# Antibody side chains at the CEP97 interface

Target, centrosomal protein CEP97: MKRKKVETDVLNLSGQNLNRIQLPLNLDPTTIILDKNNISKIENLQKCLNLKQLSVAGNRLVRMNGVSNLTNLTVLNLPNNSIVSIEGLKDLTSLAWLNLSGNSIKAIENLSGSINLRHLDLSDNSVSTLTDISNLQNLRTFLLHGNIITSLRTIPPCLPHSLCIFSLAENEILDMNEVAYLSCLPNLEQLSLMNNPCVLMTASTPYPF

Starting antibody Fv, numbered sequentially along each chain: VH: EVQLVESGGGLVQPGGSLRLSCAASGFTLGDFSMHWVRQAPGKGLEWVGLIYAEFDSKIYDPKFQDRATISADNSKNTAYLQMNSLRAEDTAVYYCARTEYRALAYWGQGTLVTVSS VL: DIQMTQSPSSLSASVGDRVTITCRASRDVYIFRNWYQQKPGKAPKVLIYYISKLFEGVPSRFSGSGSGTDYTLTISSLQPEDFATYYCLQSLKRPWTFGQGTKVEIK

Predicted complex (target, then binder):
């Protein structure tokens, strides 16, 4: 078993009440972890050209555009912020794992260059419709639970055939018959629709809208 | 019949820790979001966080994010709330709840946690 | 975070009275408004979801209404079992947030 060099590759600054990202000069880590601080802006990372993994979970981000120069990123973890749009991913062609859960995102957009993406977590946002992501042909896991999607009619043409795990739990899908639209996804192994109106309906609770 | 039973409350010293349990019956816990809500004596309701156990998706109120951990054991059909660094203001009845229609439709009876020196 | 402000904080009423409790959200939370009743020493009980829909077993004297940021719970003819504390909750966005509560007491 080969011994791994751990401390030279990882900079962990989690839980230090930081308001800004400021790094010591001449550091070139492959992993930066800034979870549970008060950071409002991704900045001061332009010199971290070997960065492969960035985590800024549980901060105060409104925008994510400061990642655009981190072209070697494979993992981007930004859950539990206040991010309003997906942006800055154009040149991140190595990105394989993206977590944007628990933000304020309304639209699935600006992912067309993320062709190596295998995992996309957009759970607990405000997404109501999908746009075309069928070109993401490596995407295996797509998490959309806790959003406000009401219809599946237009969704299957927008989804890549590589998709294996798809969660729509805790959305607002009204009609169980719309599940048939997903039958065209040949590799789907796990689908969750639990806790949607179409699963929870009783004779006494017709859908109000 | 859907039932939720909390346990693990009690008296604890400031700075201490407790793990609360929420045993579910009548449904599969992993199919739903499971929520923790607390209520200090004579005060209102306060949302603590949730887990969607099937995907290990956890969301916390920021006030608790650095010292609370929500987890689940699907084989025991049980959710857990671990609280660390407890203070006097954490004295409360702790409830677990299951949602329907994005409302907290089913509640346990609660378990009292008292933080006192 | 979305703040939920209930008014009044308490009220006194007689059996048969019409009671109205108001909840204001700091922003629009669409249909994701629900109401709870809590009696002393008991867990909360859900009354209303989706603004105005009654959960199964909830008496028809309870109703919900409203739009935008202001929503109301109305008890059309107060019964002895309705003396309790009432809470609103927004369930659009985490963290979910309750109103501070309205205690309904016998006059």
């Amino acid at each position: 078993m080969k011994r791994k060099k751990v401390e030279t590759d990882v900079l962990n600054l989690s839980g230090q009440n930081l308001n800004r990202i400021q790094l010591p000069l001449n550091l070139d880590p492959t992993t930066i972890i800034l979870d549970k601080n008060n950071i409002s802006k991704i900045e001061n990372l332009q010199k971290c050209l070997n960065l492969k993994q960035l985590s800024v979970a549980g901060n105060r981000l409104v925008r994510m555009n400061g990642v655009s120069n981190l072209t070697n990123l494979t993992v981007l973890n930004l859950p539990n912020n206040s991010i309003v749009s997906i942006e800055g991913l154009k040149d991140l062609t190595s990105l394989a794992w993206l977590n944007l859960s628990g933000n304020s995102i309304k639209a699935i957009e600006n992912l067309s260059g993320s062709i190596n993406l295998r995992h996309l977590d957009l759970s607990d946002n405000s997404v109501s419709t999908l746009t075309d992501i069928s070109n993401l042909q490596n995407l295996r896991t797509f998490l959309l639970h806790g959003n406000i999607i009401t219809s599946l009619r237009t969704i299957p043409p927008c989804l890549p055939h590589s998709l294996c795990i798809f969660s729509l739990a805790e959305n607002e899908i009204l009609d169980m018959n719309e599940v048939a639209y997903l039958s065209c996804l040949p590799n789907l192994e796990q689908l969750s629709l639990m806790n949607n109106p179409c699963v929870l309906m009783t004779a006494s609770t017709p859908y109000p809208f | 019949e859907v039932q939720l039973v909390e346990s693990g409350g009690g008296l604890v010293q400031p700075g201490g820790s407790l793990r609360l349990s929420c045993a579910a019956s009548g449904f599969t816990l992993g199919d739903f979001s499971m929520h923790w809500v607390r209520q200090a004596p004579g005060k209102g309701l306060e949302w603590v966080g949730l887990i969607y156990a099937e995907f290990d998706s956890k969301i916390y109120d920021p006030k608790f994010q650095d010292r609370a951990t929500i987890s689940a054991d699907n084989s025991k059909n049980t959710a857990y709330l671990q609280m660390n660094s407890l203070r006097a203001e954490d004295t409360a009845v702790y409830y677990c709840a299951r949602t329907e229609y994005r409302a907290l439709a089913y509640w346990g009876q609660g378990t009292l946690v008292t933080v006192s020196s | 975070d979305i703040q939920m402000t209930q008014s009044p904080s308490s009220l006194s009423a007689s059996v048969g009275d019409r009671v109205t409790i108001t909840c204001r959200a700091s922003r629009d939370v669409y249909i994701f408004r629900n109401w709870y009743q809590q009696k002393p020493g008991k867990a909360p009980k859900v009354l209303i979801y989706y603004i105005s829909k009654l959960f199964e077993g909830v008496p028809s004297r309870f109703s919900g209404s409203g739009s935008g940021t202001d929503y109301t719970l109305t008890i059309s003819s107060l019964q002895p079992e309705d003396f309790a504390t009432y809470y609103c909750l927004q369930s659009l966005k985490r963290p979910w947030t309750f109103g501070q509560g309205t205690k309904v007491e016998i006059k």

All structures and binding effects described here were computed, not measured.

## CDR-L2 and CDR-H2

The mutant bearing light-chain F55->R was predicted to stick to the target far worse than the starting design, which remained the template. F55 had no stable contact with the target, and the mutant could not be placed reliably, so the contacts did not explain the loss.

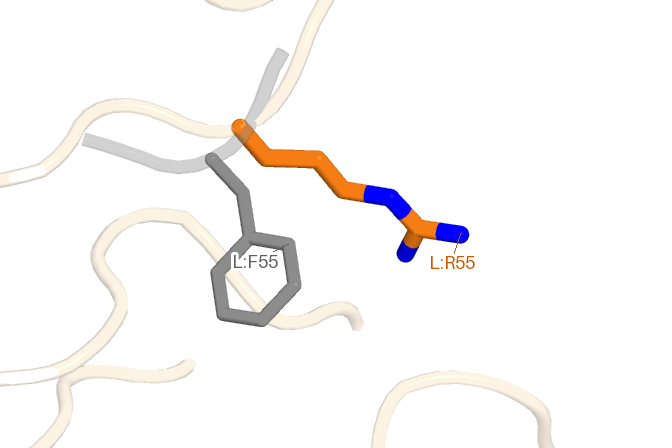
Light-chain F55->R, with the old side chain gray and the new one orange; target residues, blue in the close-ups, are too distant to appear here. Throughout, dashed lines are the polar contacts of just the one model drawn; only those that persist from model to model count as bonds in the text.

Predicted binding after heavy-chain S57->L deteriorated sharply. The serine had rested against target H145 and hydrogen-bonded to it, whereas the leucine mutant found no dependable binding position. Losing the hydroxyl, adding bulk, or both may have been responsible.

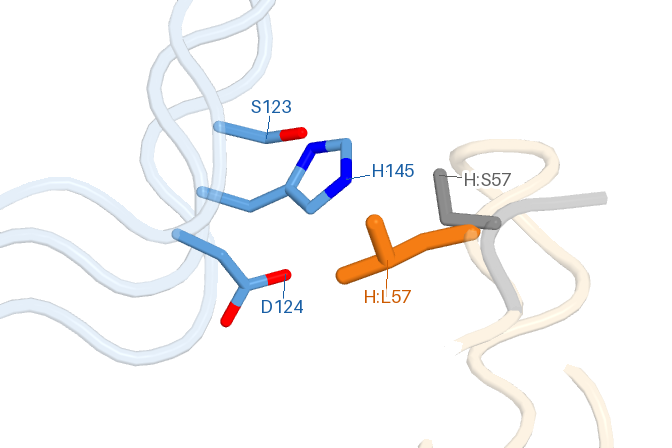
Heavy-chain S57->L, laid onto the template's pose, with target S123, D124 and H145.

Per the model, heavy-chain S57->T probably enhanced recognition of the target. Threonine kept the hydrogen bond to target H145, while heavy-chain Y52 gained packing against target E170, and light-chain R94 against target D124. Together with the leucine result, this suggested a site suited to a small hydroxyl-bearing side chain. This mutant became the template.

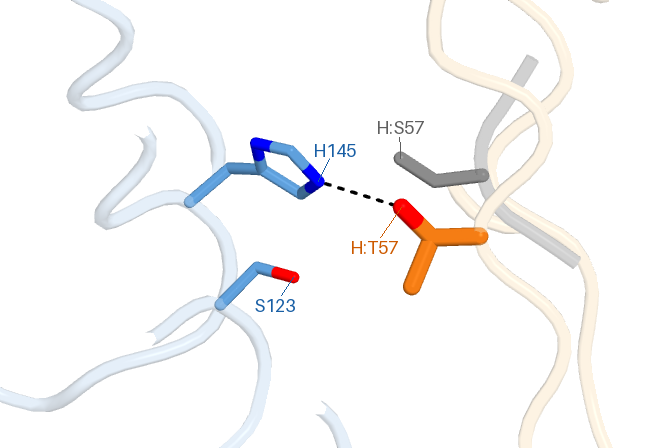
Heavy-chain S57->T beside target S123 and H145.

## CDR-L3 and CDR-L1

Relative to the template, light-chain R94->Y greatly weakened the predicted association. The arginine had lain against target D124 and formed a salt bridge with it; the mutant's placement was uncertain. A rigid, neutral ring was presumably a poor substitute for a flexible, positive side chain beside this acidic residue.

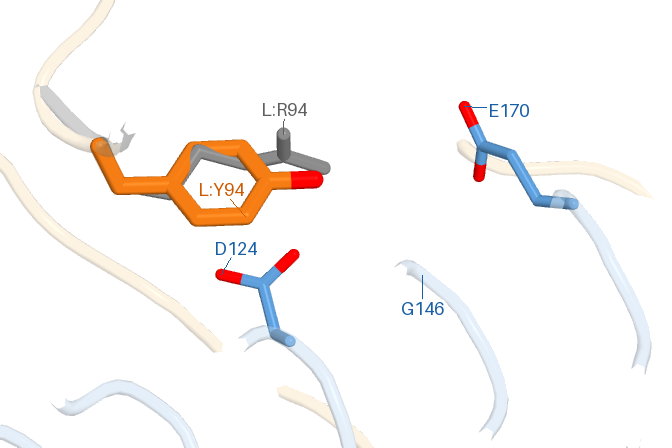
Light-chain R94->Y, laid onto the template's pose, with target D124, G146 and E170.

The modelled complex with light-chain R27->K was likely tighter than the template's. R27 had sat near target K106, a like charge, whereas the lysine made no persistent target contact. Since lysine is also positive, any relief probably came from where the shorter side chain put its charge. The swap was carried forward.

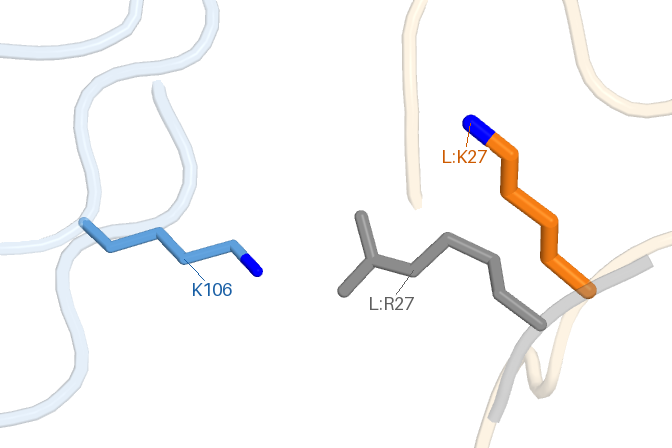
Light-chain R27->K near target K106.

## The heavy-chain loops

The mutant bearing heavy-chain F32->Y + Y52->A was expected to hold the target far less well than the template. F32 had packed against target N195, while Y52 had covered target D124, H145 and E170 and hydrogen-bonded to D124. No trustworthy arrangement emerged for the mutant. Alanine could hardly replace the tyrosine's ring and hydroxyl, but the two swaps could not be judged separately.

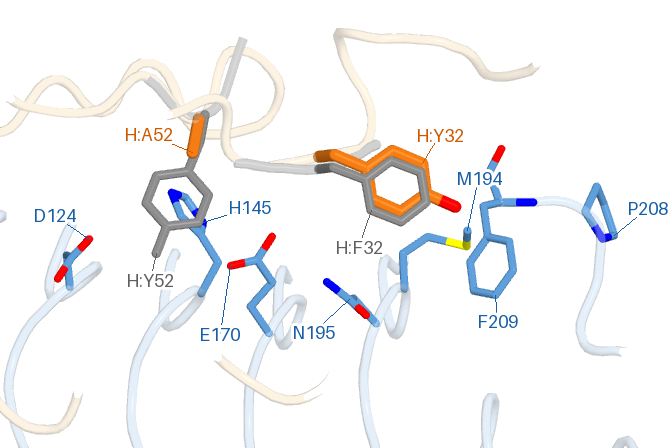
Heavy-chain F32->Y + Y52->A, laid onto the template's pose, with target D124, H145, E170, M194, N195, P208 and F209.

Computed binding after heavy-chain T99->I fell steeply. The threonine side chain had hydrogen-bonded to target E170 and N195. Isoleucine only packed against them, although the backbone hydrogen bond to N195 survived. New contacts from heavy-chain Y52 to target E170 and from light-chain Y50 to target P197 did not compensate. The likely cost was placing a nonpolar group against a carboxylate that needed a polar partner.

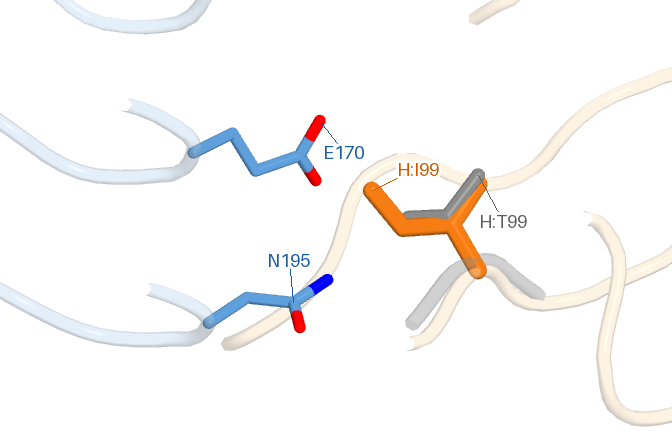
Heavy-chain T99->I with target E170 and N195.

Per the model, heavy-chain F55->Y + I59->L probably impaired recognition. The tyrosine still packed against target L143, H145 and S167, as the phenylalanine had. The leucine kept isoleucine's contacts with target G102 and D124 but lost S101. Either the added hydroxyl or the altered branching could have caused the decline, and neither swap was kept.

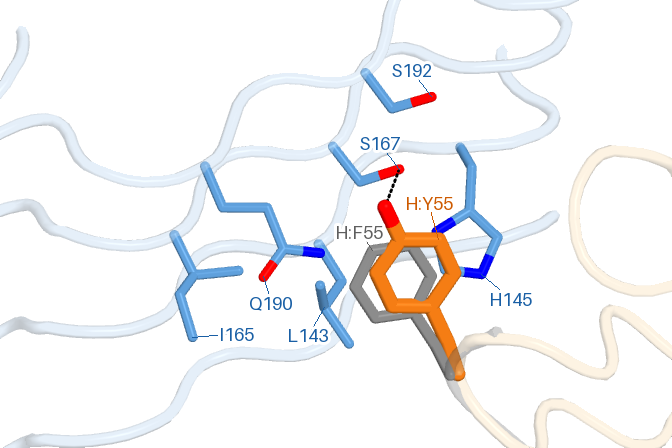
Heavy-chain F55->Y with target L143, H145, I165, S167, Q190 and S192.

Against the template, heavy-chain F32->Y + R102->Y severely weakened the modelled association. F32 had contacted target N195, and R102 had hydrogen-bonded to the backbone of target N147; the mutant could not be positioned with confidence. F32->Y had now appeared in two much poorer mutants, which made it suspect, but it was never tested alone.

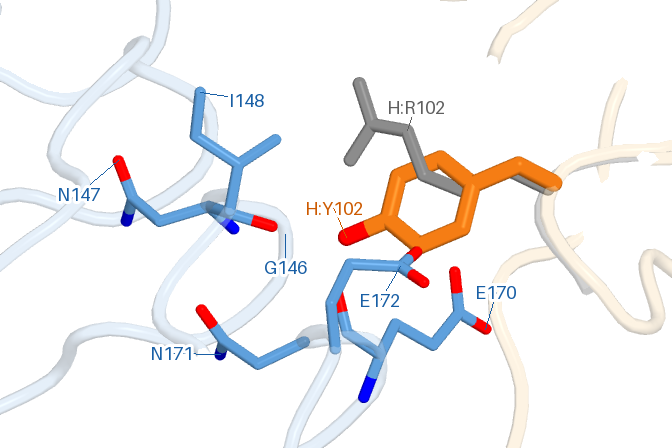
Heavy-chain R102->Y, laid onto the template's pose, with target G146, N147, I148, E170, N171 and E172.

The predicted complex with heavy-chain R98->K was likely no different in strength from the template's. The arginine had no lasting target contact, and the lysine merely grazed target N195. A swap that preserved charge at such a peripheral position apparently mattered little, and the template kept R98.

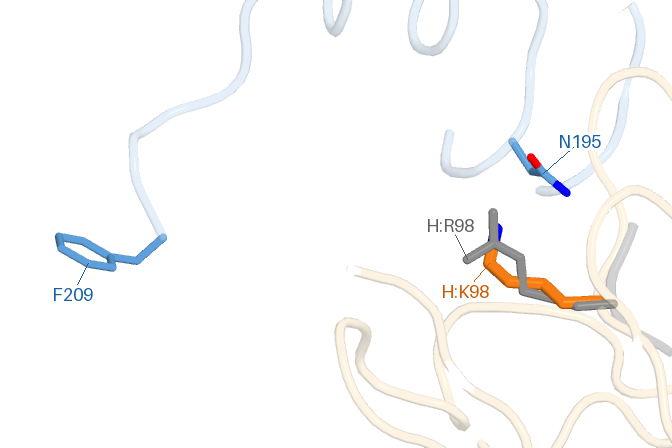
Heavy-chain R98->K with target N195 and F209.

## CDR-H3 and the surrounding loops

The mutant bearing heavy-chain T99->R was predicted to grip the target better than the template. In place of threonine's side-chain hydrogen bonds to target E170 and N195, arginine packed against E170, formed a salt bridge with it and hydrogen-bonded to its backbone. The backbone bond to N195 remained. Threonine, isoleucine and arginine together suggested that E170 favored a hydrogen-bond donor here, preferably a positive one.

Elsewhere, light-chain R94 left target D124 for target N80, and light-chain Y30 picked up target I148. The R94 salt bridge was thus dispensable in this setting. The mutant took over as the template.

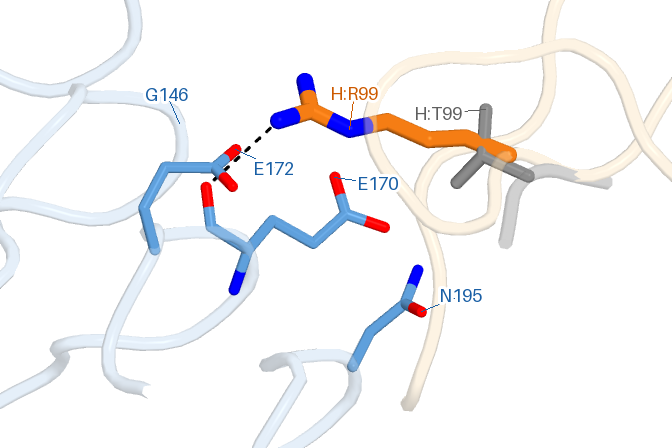
Heavy-chain T99->R with target G146, E170, E172 and N195.

Modelled binding after heavy-chain E100->L deteriorated. Glutamate and leucine both packed against target L200, so the more hydrophobic side chain found no new partner. Light-chain Y30 lost target I148, while heavy-chain Y52, E54 and Y101 gained hydrogen bonds to target D124, S192 and N195, respectively. These mixed changes did not clearly account for the decline.

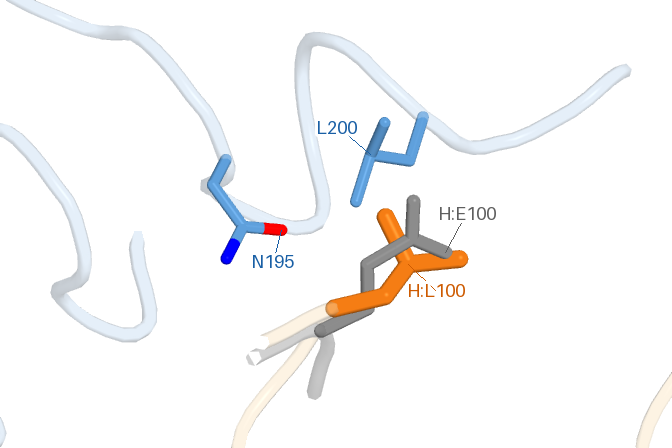
Heavy-chain E100->L with target N195 and L200.

Per the model, heavy-chain E100->L + light-chain F55->R probably improved recognition. The leucine now reached target F209 as well as L200, the glutamate's partner. The arginine also packed against F209, where the phenylalanine had made no regular target contact. Heavy-chain F32, E54 and T57 added contacts with target M194, S192 and H145, respectively, and light-chain Y30 again lost target I148.

Each swap had fared worse alone, although F55->R had been tried only on the starting design. The two side chains plausibly cooperated in holding F209, the target's last residue, since both leucine and arginine can lie against an aromatic ring. Both entered the template.

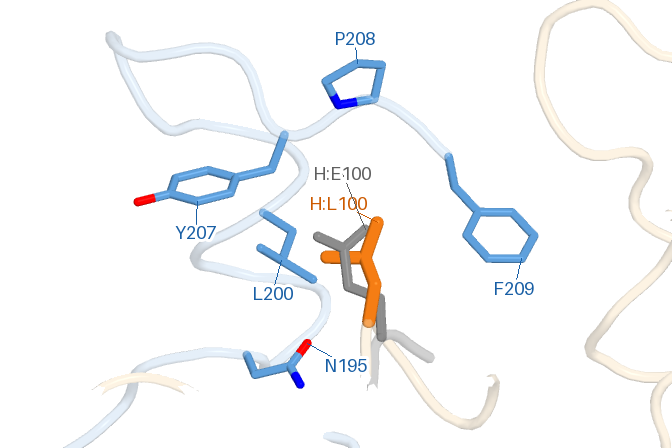
Heavy-chain E100->L with target N195, L200, Y207, P208 and F209.

Compared with the template, heavy-chain F55->M weakened the computed association considerably. The phenylalanine had spanned target L143, H145, I165, S167 and Q190, but methionine reached only L143 and H145. Heavy-chain F32, Y52 and E54 also lost contacts with target M194, A169 and S192, respectively. A broad, flat ring seemed to suit this strand surface better than a narrow, flexible chain.

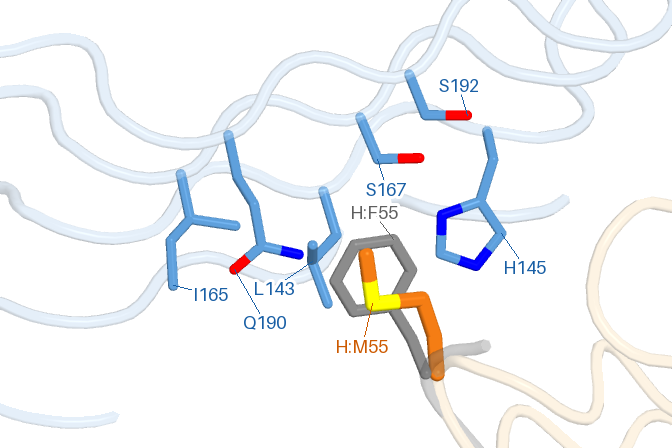
Heavy-chain F55->M with target L143, H145, I165, S167, Q190 and S192.

The complex with heavy-chain L100->I was predicted to be about as tight as the template's. Isoleucine retained leucine's contact with target F209 and gave up L200, hinting that F209 was the more important partner. The template kept leucine.

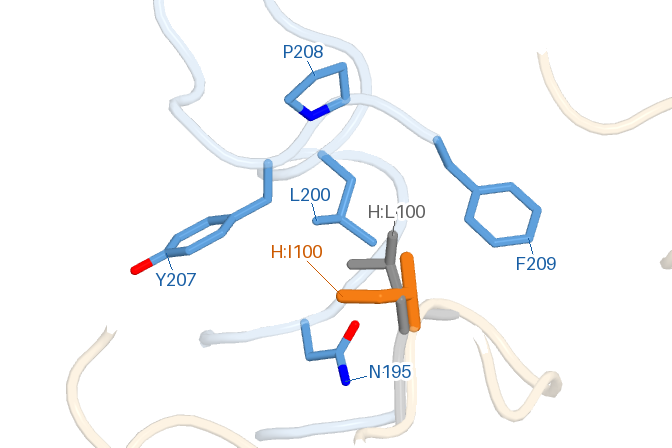
Heavy-chain L100->I with target N195, L200, Y207, P208 and F209.

## The assembled interface

The best design combined heavy-chain S57->T + T99->R + E100->L with light-chain R27->K + F55->R. It was predicted to bind far better than the starting design, with a confidently modelled interface.

Its sequence: VH: EVQLVESGGGLVQPGGSLRLSCAASGFTLGDFSMHWVRQAPGKGLEWVGLIYAEFDTKIYDPKFQDRATISADNSKNTAYLQMNSLRAEDTAVYYCARRLYRALAYWGQGTLVTVSS VL: DIQMTQSPSSLSASVGDRVTITCRASKDVYIFRNWYQQKPGKAPKVLIYYISKLREGVPSRFSGSGSGTDYTLTISSLQPEDFATYYCLQSLKRPWTFGQGTKVEIK

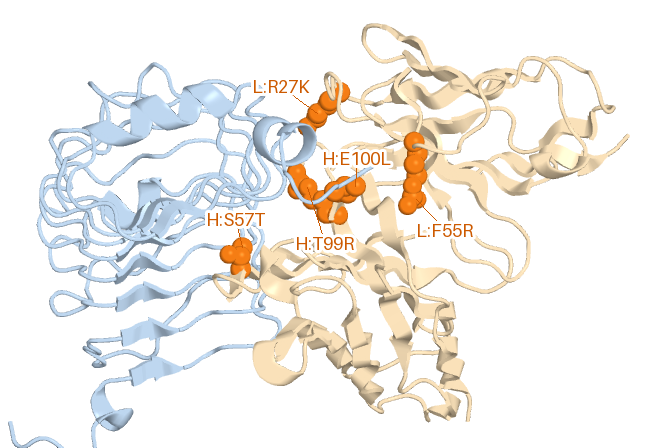
The final complex, with the target pale blue, the antibody pale orange and the side chains that differ from the start as orange spheres.

## What the predictions favored for CEP97

On the target's strands, the predictions favored phenylalanine at heavy-chain 55, covering target L143 through to Q190, and threonine at heavy-chain 57, hydrogen-bonding to target H145. In the target's polar loops, they favored arginine at heavy-chain 99, paired with target E170, and at light-chain 94, which ended up bonding to target N80, N81 and G102. Around target F209, they favored leucine or isoleucine at heavy-chain 100 together with arginine at light-chain 55. Near target K106, lysine was preferred to arginine at light-chain 27.

Heavy-chain F32, Y52, I59 and R102 also carried contacts, the last a salt bridge to target E172. They were changed only in paired swaps, all predicted to bind worse, so keeping them was the cautious choice. The predictions argued against leucine at heavy-chain 57, isoleucine at heavy-chain 99, methionine at heavy-chain 55, tyrosine at light-chain 94, and either of the two swaps around target F209 without the other.